# Sequence changes in a minibinder against a DUF1579 protein

The target is a DUF1579 domain-containing protein from Rhodomicrobium.

Target sequence: MFKAVVATCTAALTLAAANPAFALCSSQGLELMKSLDGTWKGKGAVTPIGGSPERIACRISYSLAGGDKINQLITCAGAAWKIEAASRVTCTGNRVEGLFEEKVAHNTGAVTGSIDGNQLVFEADSPNFRGNFHVTFKATGSHIVSITQFDSAKGRQVPVASVQLTR

Starting binder sequence: MPVNLEKLKEAEEAFDRFVKRLDNGDLEKAEEERRLYFYFLYKAYGPRDEEERRRYLYLLEYGAPSPFSQ

Predicted complex (target, then binder):
């Protein structure tokens, strides 16, 4: 009844030596994060759902951490409102995941998304905010951030912000 | 009531200063210029009704909220 099965130890070690390959940030993802590093400035507009368009200006700073993480500080404002946000995002393969904090309204939430070529597409989600972000790289030293939100009255995603950023 | 063009010009100048301060990372001074920008817009256009007047006076005293807050 208590017979030892020793013949399978080699196969078990082989499986253990082939530990699951956790995807590191892809070379394209690393290159994208390196290209973001630094401070970006720009202007654009915001149109709150049910509201009127308003001019805004933004300053966004990115800093790399640990080879697979990027920190972001965002300050945007117009006449009637402002945003001060921070995020910490980790890249795995072509996916990004992390947390954000918006300091004016004290919202905290999750960031999830992916890198697809020269685009970063992600959702920021908290109890009081959900938005879909498209970061599109146009040329060296330039990108556009576009934001959509679901408008329940119209039953669709509607554009709510666009900012062109340069370094 | 007609738009006050002198105040509108002051608003545009304040916005330009706000952008310069923000670009340089002078966040406290950028906020000062943003508040002036809002003030001059308020003086240029004025409120359309009493509710809008109360909202503008509130924002002038307490500052702008996040667009994502109630």
């Amino acid at each position: 009844m208590f017979k030892a099965v020793v013949a399978t130890c080699t196969a078990a070690l082989t499986l253990a030596a082939a530990n699951p390959a956790f995807a590191l940030c892809s070379s394209q993802g690393l290159e994208l994060m390196k290209s973001l590093d630094g401070t970006w400035k720009g202007k654009g507009a915001v149109t709150p759902i049910g509201g009127s368009p308003e001019r805004i200006a933004c300053r966004i700073s990115y800093s790399l951490a640990g080879g697979d993480k990027i920190n972001q500080l965002i300050t945007c404002a117009g006449a009637a409102w402002k945003i001060e946000a921070a995020s910490r995002v980790t890249c795995t393969g072509n996916r990004v995941e992390g947390l954000f904090e918006e300091k004016v309204a004290h919202n905290t939430g999750a960031v999830t998304g992916s890198i697809d070529g020269n685009q970063l597409v992600f959702e920021a989600d908290s109890p009081n905010f959900r938005g879909n972000f498209h970061v599109t790289f146009k040329a060296t030293g330039s990108h556009i951030v576009s934001i959509t939100q679901f408008d329940s009255a119209k039953g669709r995603q509607v554009p709510v912000a666009s900012v062109q950023l340069t370094r | 009531m007609p738009v006050n063009l002198e105040k509108l010009k002051e608003a545009e100048e304040a916005f330009d200063r706000f952008v310069k301060r923000l670009d340089n990372g002078d966040l406290e001074k950028a906020e000062e210029e943003r508040r002036l920008y809002f003030y001059f817009l308020y003086k240029a256009y004025g409120p359309r009704d009493e509710e809008e007047r109360r909202r503008y006076l509130y924002l002038l005293e307490y500052g702008a909220p996040s667009p994502f807050s109630q």

Nothing here is measured in a lab: the structures are predicted, and each mutation's effect is judged from the computed interface.

## Step 1: L41P and S66N

For this binder, L41P with S66N is predicted to hinder binding severely. In the starting design, our first reference, binder Leu41 in helix 2 grazes target Ala79, and Ser66 in the binder's tail loop rests against target Val104 and Ala105. The variant cannot be placed reliably on the target. Proline may disrupt the helix, though either mutation could be responsible, and neither is kept.

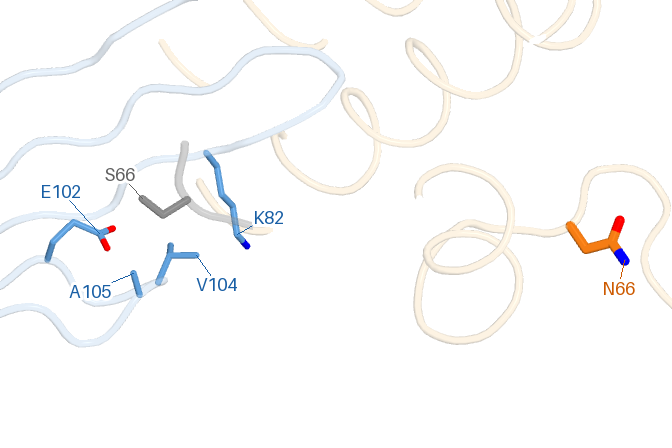
S66N laid onto the earlier pose, with the old side chain gray, the new one orange, and target Lys82, Glu102, Val104 and Ala105 blue. Dashes in these pictures mark polar contacts in a single prediction; the text counts only contacts that most of the models share.

## Step 2: L27A and E31L

With L27A and E31L in place, the binder is predicted to fall far short of the reference. In helix 2, binder Leu27 brushes target Thr75, and binder Glu31 forms a salt bridge with target Lys82. Alanine has less reach and leucine has no charge, but without a dependable pose neither loss can be singled out. The reference stands.

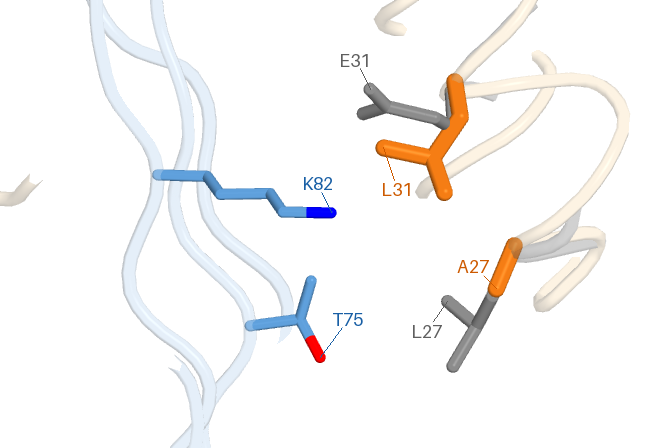
L27A and E31L laid onto the earlier pose, beside target Thr75 and Lys82.

## Step 3: F38Y

If F38Y goes ahead, the reference is expected to be outperformed as a binder. Binder Phe38, in helix 2, lies against target Ala79, while tyrosine, longer by a hydroxyl, also reaches target Ala80. In the binder's tail, Phe68 gains contact with target Val160 and a backbone hydrogen bond to target Gln149, while Ser66 leaves target Val104. The benefit may therefore be partly indirect. Tyr38 enters the reference.

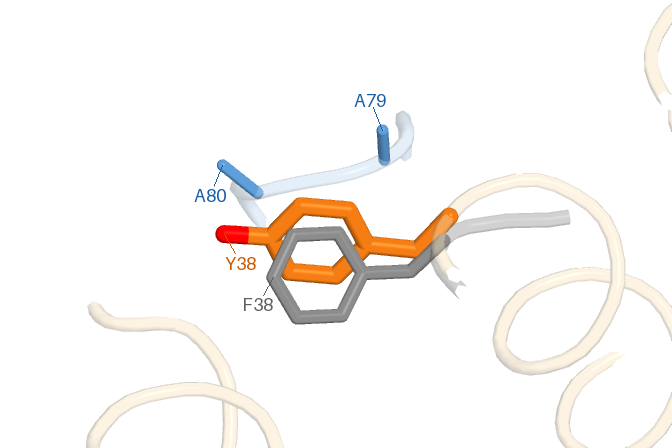
F38Y beside target Ala79 and Ala80.

## Step 4: Y38L

For this binder, Y38L is predicted to be binding-neutral. Leucine holds target Ala79 but releases Ala80, and binder Phe68 loses its new contacts. Binder Leu59 now meets target Ala80 and binder Ser66 returns to target Val104, perhaps compensating. An aromatic ring seems unnecessary here, but the reference keeps Tyr38.

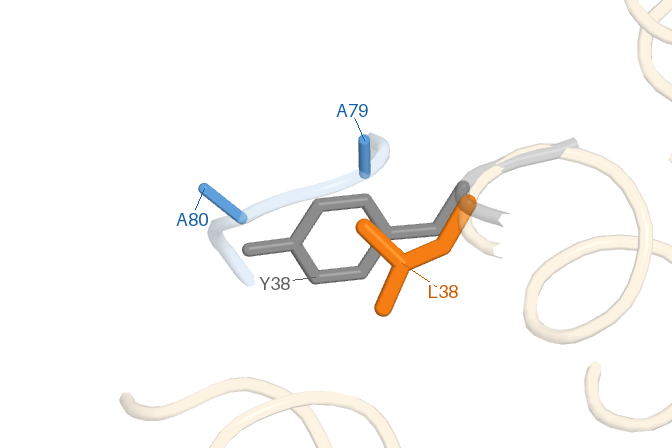
Y38L beside target Ala79 and Ala80.

## Step 5: D23P

With D23P in place, the binder greatly underperforms the reference in the prediction. Binder Asp23, in helix 1, touches target Lys41 and makes a backbone hydrogen bond to target Arg59. Proline lacks an amide hydrogen and restricts the backbone, so it may distort this part of the helix. No trustworthy pose emerges, and the mutation is dropped.

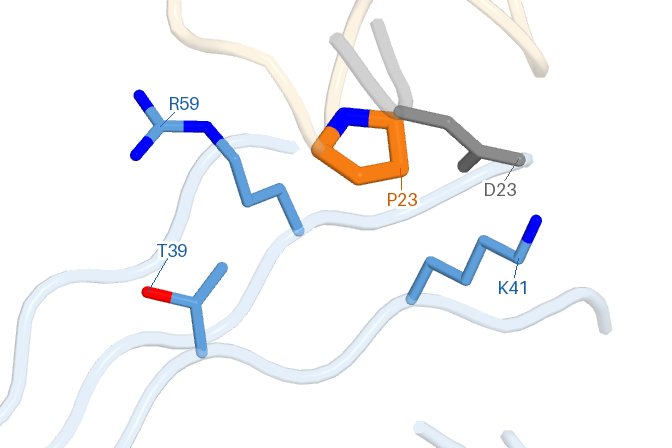
D23P near target Thr39, Lys41 and Arg59.

## Step 6: F18L and D23A

If F18L and D23A go ahead, the reference is expected to be surpassed. Both helix 1 positions keep their partners: binder Leu18 meets target Ala57 and Ala77, and binder Ala23 retains target Lys41 and the backbone bond to target Arg59, which evidently needs no acidic side chain.

Nearby, binder Phe15 gains target Ile56 and Ala57, binder Val19 also gains Ala57, and binder Leu22 leaves target Cys58 and Arg59. Smaller side chains may let the helix settle differently, though neither mutation can claim the credit alone. Both are carried forward.

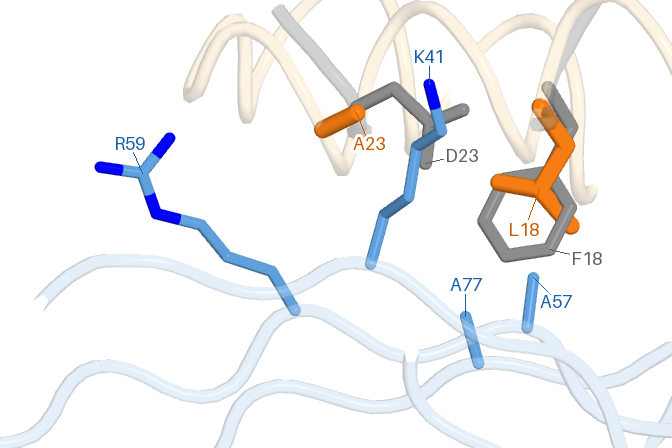
F18L and D23A with target Lys41, Ala57, Arg59 and Ala77.

## Step 7: R34Y

For this binder, R34Y is predicted to hinder binding greatly. Binder Arg34, in helix 2, lies along target Ala77, Gly78 and Lys82 and hydrogen bonds to the backbone of target Ala79. A long, flexible hydrogen bond donor suits backbone left exposed by small residues, and a rigid ring probably cannot substitute. The variant has no reliable pose, and Arg34 stays.

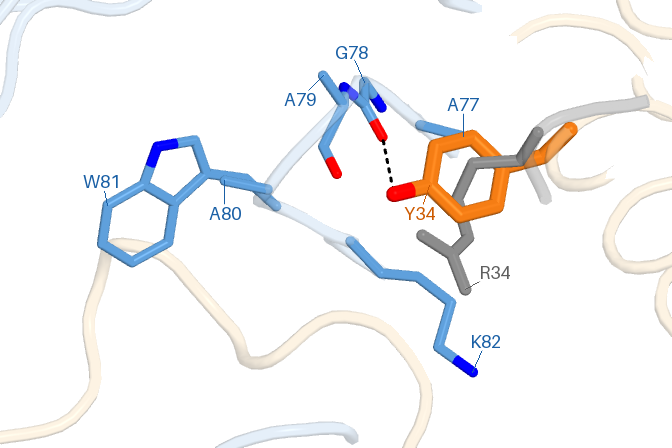
R34Y beside the target stretch from Ala77 to Lys82.

## Step 8: F15N and L22F

With F15N and L22F in place, the binder is computed to trail the reference by a wide margin. In helix 1, binder Phe15 covers target Lys43, Arg55, Ile56 and Ala57, whereas the small, polar asparagine meets target Ala79 instead. Binder Leu22 touches target Ala57, and phenylalanine adds target Cys58, Thr75, Cys76 and Ala77.

Meanwhile, binder Leu18 loses target Ala57 and binder Ala23 loses target Lys41. Moving bulk along the helix may displace it, so new contacts need not mean a better fit. Neither mutation is kept.

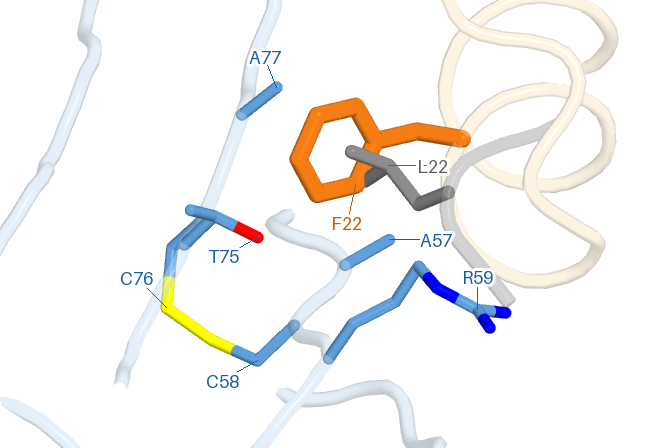
L22F with target Ala57 to Arg59 and Thr75 to Ala77.

## Step 9: R34F and S66F

If R34F and S66F go ahead, the reference is expected to remain by far the better binder. Phenylalanine cannot reproduce the hydrogen bond from binder Arg34 to target Ala79, and in place of binder Ser66 it may crowd target Val104 and Ala105. Both ideas are inferences, since the variant's placement is uncertain. The pair is discarded.

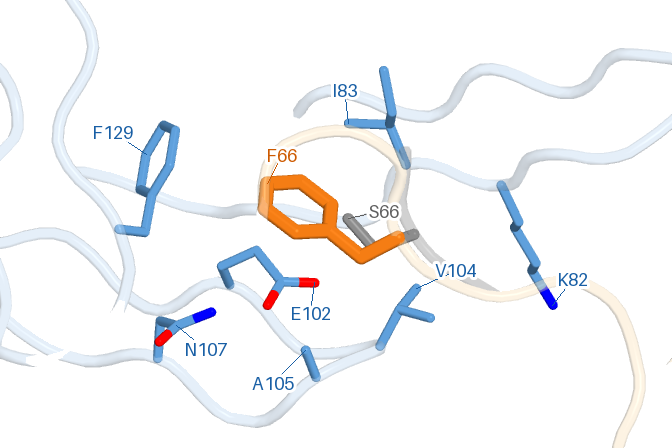
S66F among target residues including Glu102, Val104, Ala105 and Phe129.

## Step 10: Q70F

For this binder, Q70F is modelled as binding-neutral. The binder's last residue trades a hydrogen bond to the backbone of target Phe150 for a faint touch on target Asn128. Backbone pairing shifts too, with a bond forming between binder Ala64 and target Ala80 and another breaking between binder Pro65 and target Lys82. These changes may cancel out. Gln70 remains.

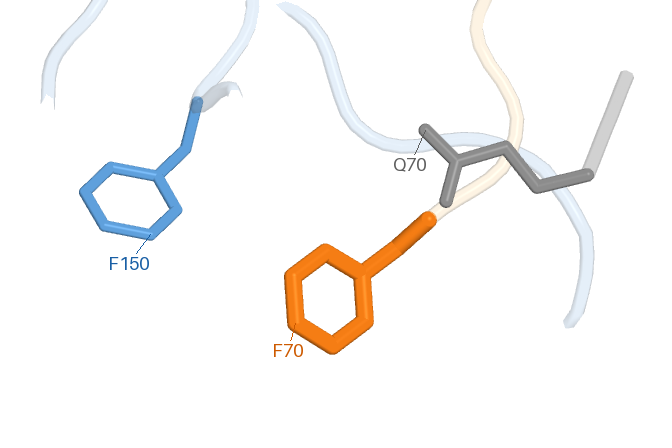
Q70F near target Phe150, with the old binder laid onto the new pose.

## Step 11: L59V and P67V

With L59V and P67V in place, the binder is predicted to outperform the reference by a large margin. Binder position 59, in helix 3, only skims the target, at Ala80 before and at Ala79 and Ala80 after. In the tail, binder Val67 keeps proline's contacts with target Val46, Pro48, Trp81 and Ile83, adds target Val160, and forms a backbone-to-backbone hydrogen bond with target Lys82.

Valine suits this hydrophobic patch and, unlike proline, has an amide hydrogen to donate. That is a plausible explanation, although the mutations are not tested separately. Binder Ser66 also gains a hydrogen bond to target Glu102, while the salt bridge from binder Glu31 to target Lys82 disappears and so seems dispensable here. Both valines join the reference.

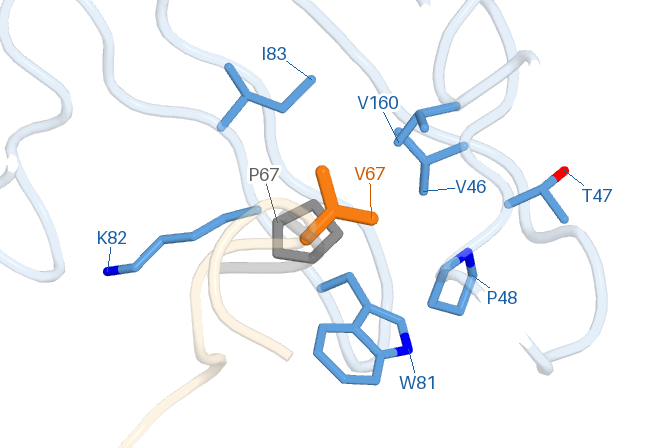
P67V among target residues including Val46, Pro48, Trp81, Lys82, Ile83 and Val160.

## Step 12: L22S and R34M

If L22S and R34M go ahead, the reference is predicted to stay far ahead. Serine removes much of the hydrophobic surface that binder Leu22 offers target Ala57. Methionine is flexible like binder Arg34 but cannot donate its hydrogen bond to target Ala79. Either loss could matter, and there is no credible pose to distinguish them. Both mutations are dropped.

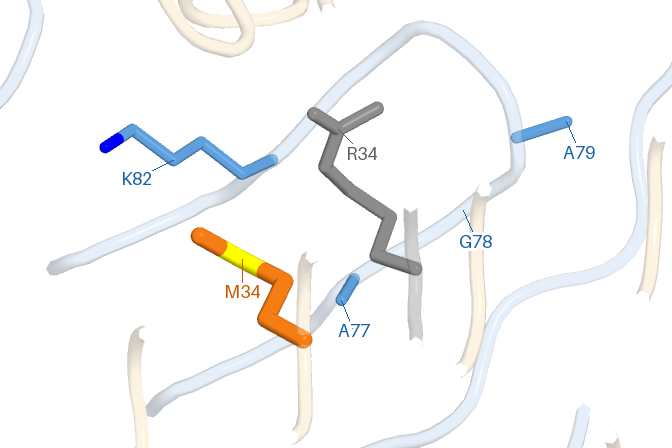
R34M beside target Ala77, Gly78, Ala79 and Lys82.

## Step 13: A64P

For this binder, A64P leaves predicted binding about the same. Like binder Ala64, proline rests against target Ala80, Trp81 and Lys82, and binder Phe68 picks up target Glu102. This loop position apparently accepts a constrained backbone without profiting from it. The reference keeps alanine.

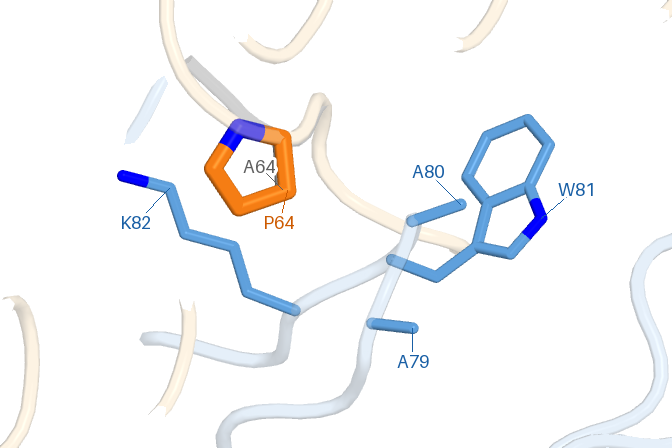
A64P beside the target stretch from Ala79 to Lys82.

## Step 14: P65A and S66F

With P65A and S66F in place, the binder is expected to underperform the reference badly. Binder Ala65 still touches target Trp81 but lacks proline's backbone bond to target Lys82. Binder Phe66 gives up serine's partners, target Glu102 and Val104, for target Phe129.

Binder Val67 and Phe68 also lose their backbone bonds, to target Lys82 and Gln149 respectively, suggesting that the tail slips out of alignment. The restored salt bridge between binder Glu31 and target Lys82 does not rescue the variant, and the reference stands.

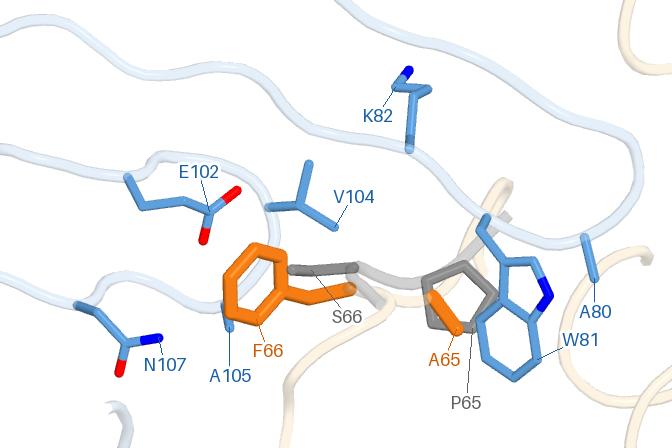
P65A and S66F among target residues including Trp81, Lys82, Glu102 and Val104.

## Step 15: A23D and Y38L

If A23D and Y38L go ahead, the reference is expected to be the better binder. Binder Asp23 keeps target Lys41 but loses the backbone bond to target Arg59, and binder Leu38 keeps target Ala79 but loses Ala80. Aspartate supports that bond in the starting design, and Y38L is neutral in step 4, so the cost may depend on the surrounding sequence. Neither is adopted.

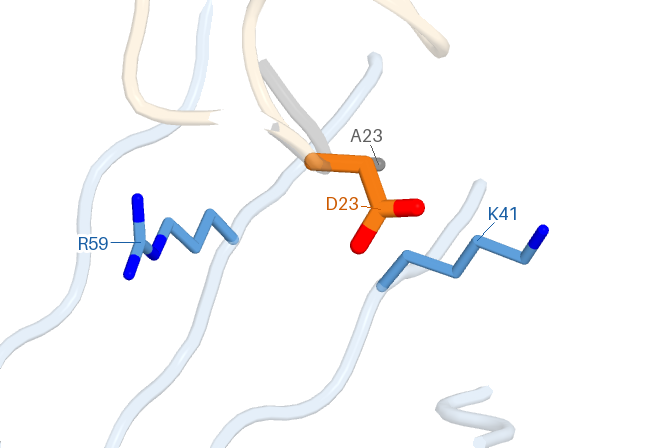
A23D beside target Lys41 and Arg59.

## Step 16: R34Y and P65S

For this binder, R34Y with P65S is predicted to hinder binding sharply. Binder Arg34 bonds to the backbone of target Ala79 and binder Pro65 engages target Trp81 and Lys82, but their replacements cannot be located with confidence. R34Y alone is very damaging in step 7 and may suffice here, leaving serine's effect unknown. The reference is unchanged.

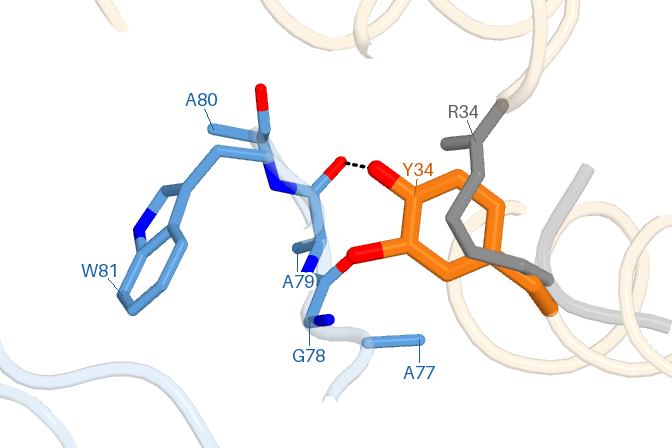
R34Y beside the target stretch from Ala77 to Trp81.

## What the predictions favor

The best design is the one from step 11. It carries F18L, D23A, F38Y, L59V and P67V and is predicted to bind far better than the start.

Final binder sequence: MPVNLEKLKEAEEAFDRLVKRLANGDLEKAEEERRLYYYFLYKAYGPRDEEERRRYLYVLEYGAPSVFSQ

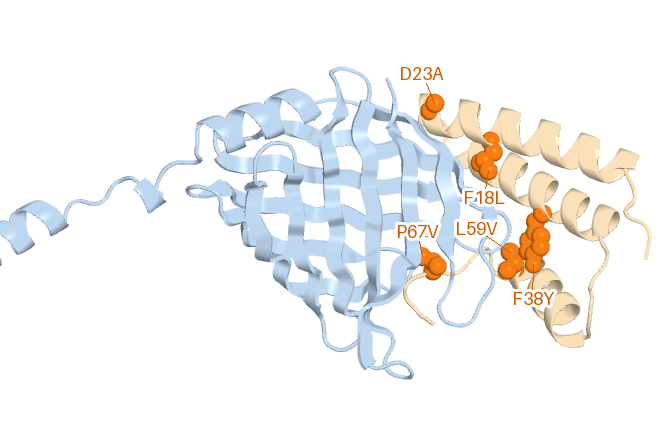
The whole final complex, with the target pale blue, the binder pale orange, and side chains that differ from the start as orange spheres.

In the binder's helix 1, the predictions favor a hydrophobic face of Phe15, Leu18, Val19 and Leu22 around target Ala57. It is flanked by acidic binder Glu12, paired with target Arg55, and small binder Ala23, with its backbone bond to target Arg59.

In helix 2, they favor binder Arg34 as a hydrogen bond donor to the backbone of target Ala79, and every variant replacing it fares far worse. Binder Tyr37 bonds to target Arg55, and binder Tyr38 covers target Ala79 and Ala80, with leucine an equal substitute in one setting.

In the binder's tail, they favor backbone pairing of Pro65 and Val67 with target Lys82, a small polar Ser66 beside target Glu102, and hydrophobic Val67 and Phe68 against target Ile83 and Val160. Binder positions 64 and 70 tolerate the changes tried.

The predictions argue against proline at binder position 23. Less certainly, because these changes come only in pairs, they also disfavor proline at binder position 41, polar residues at 15 or 22, and bulky rings at 22 or 66.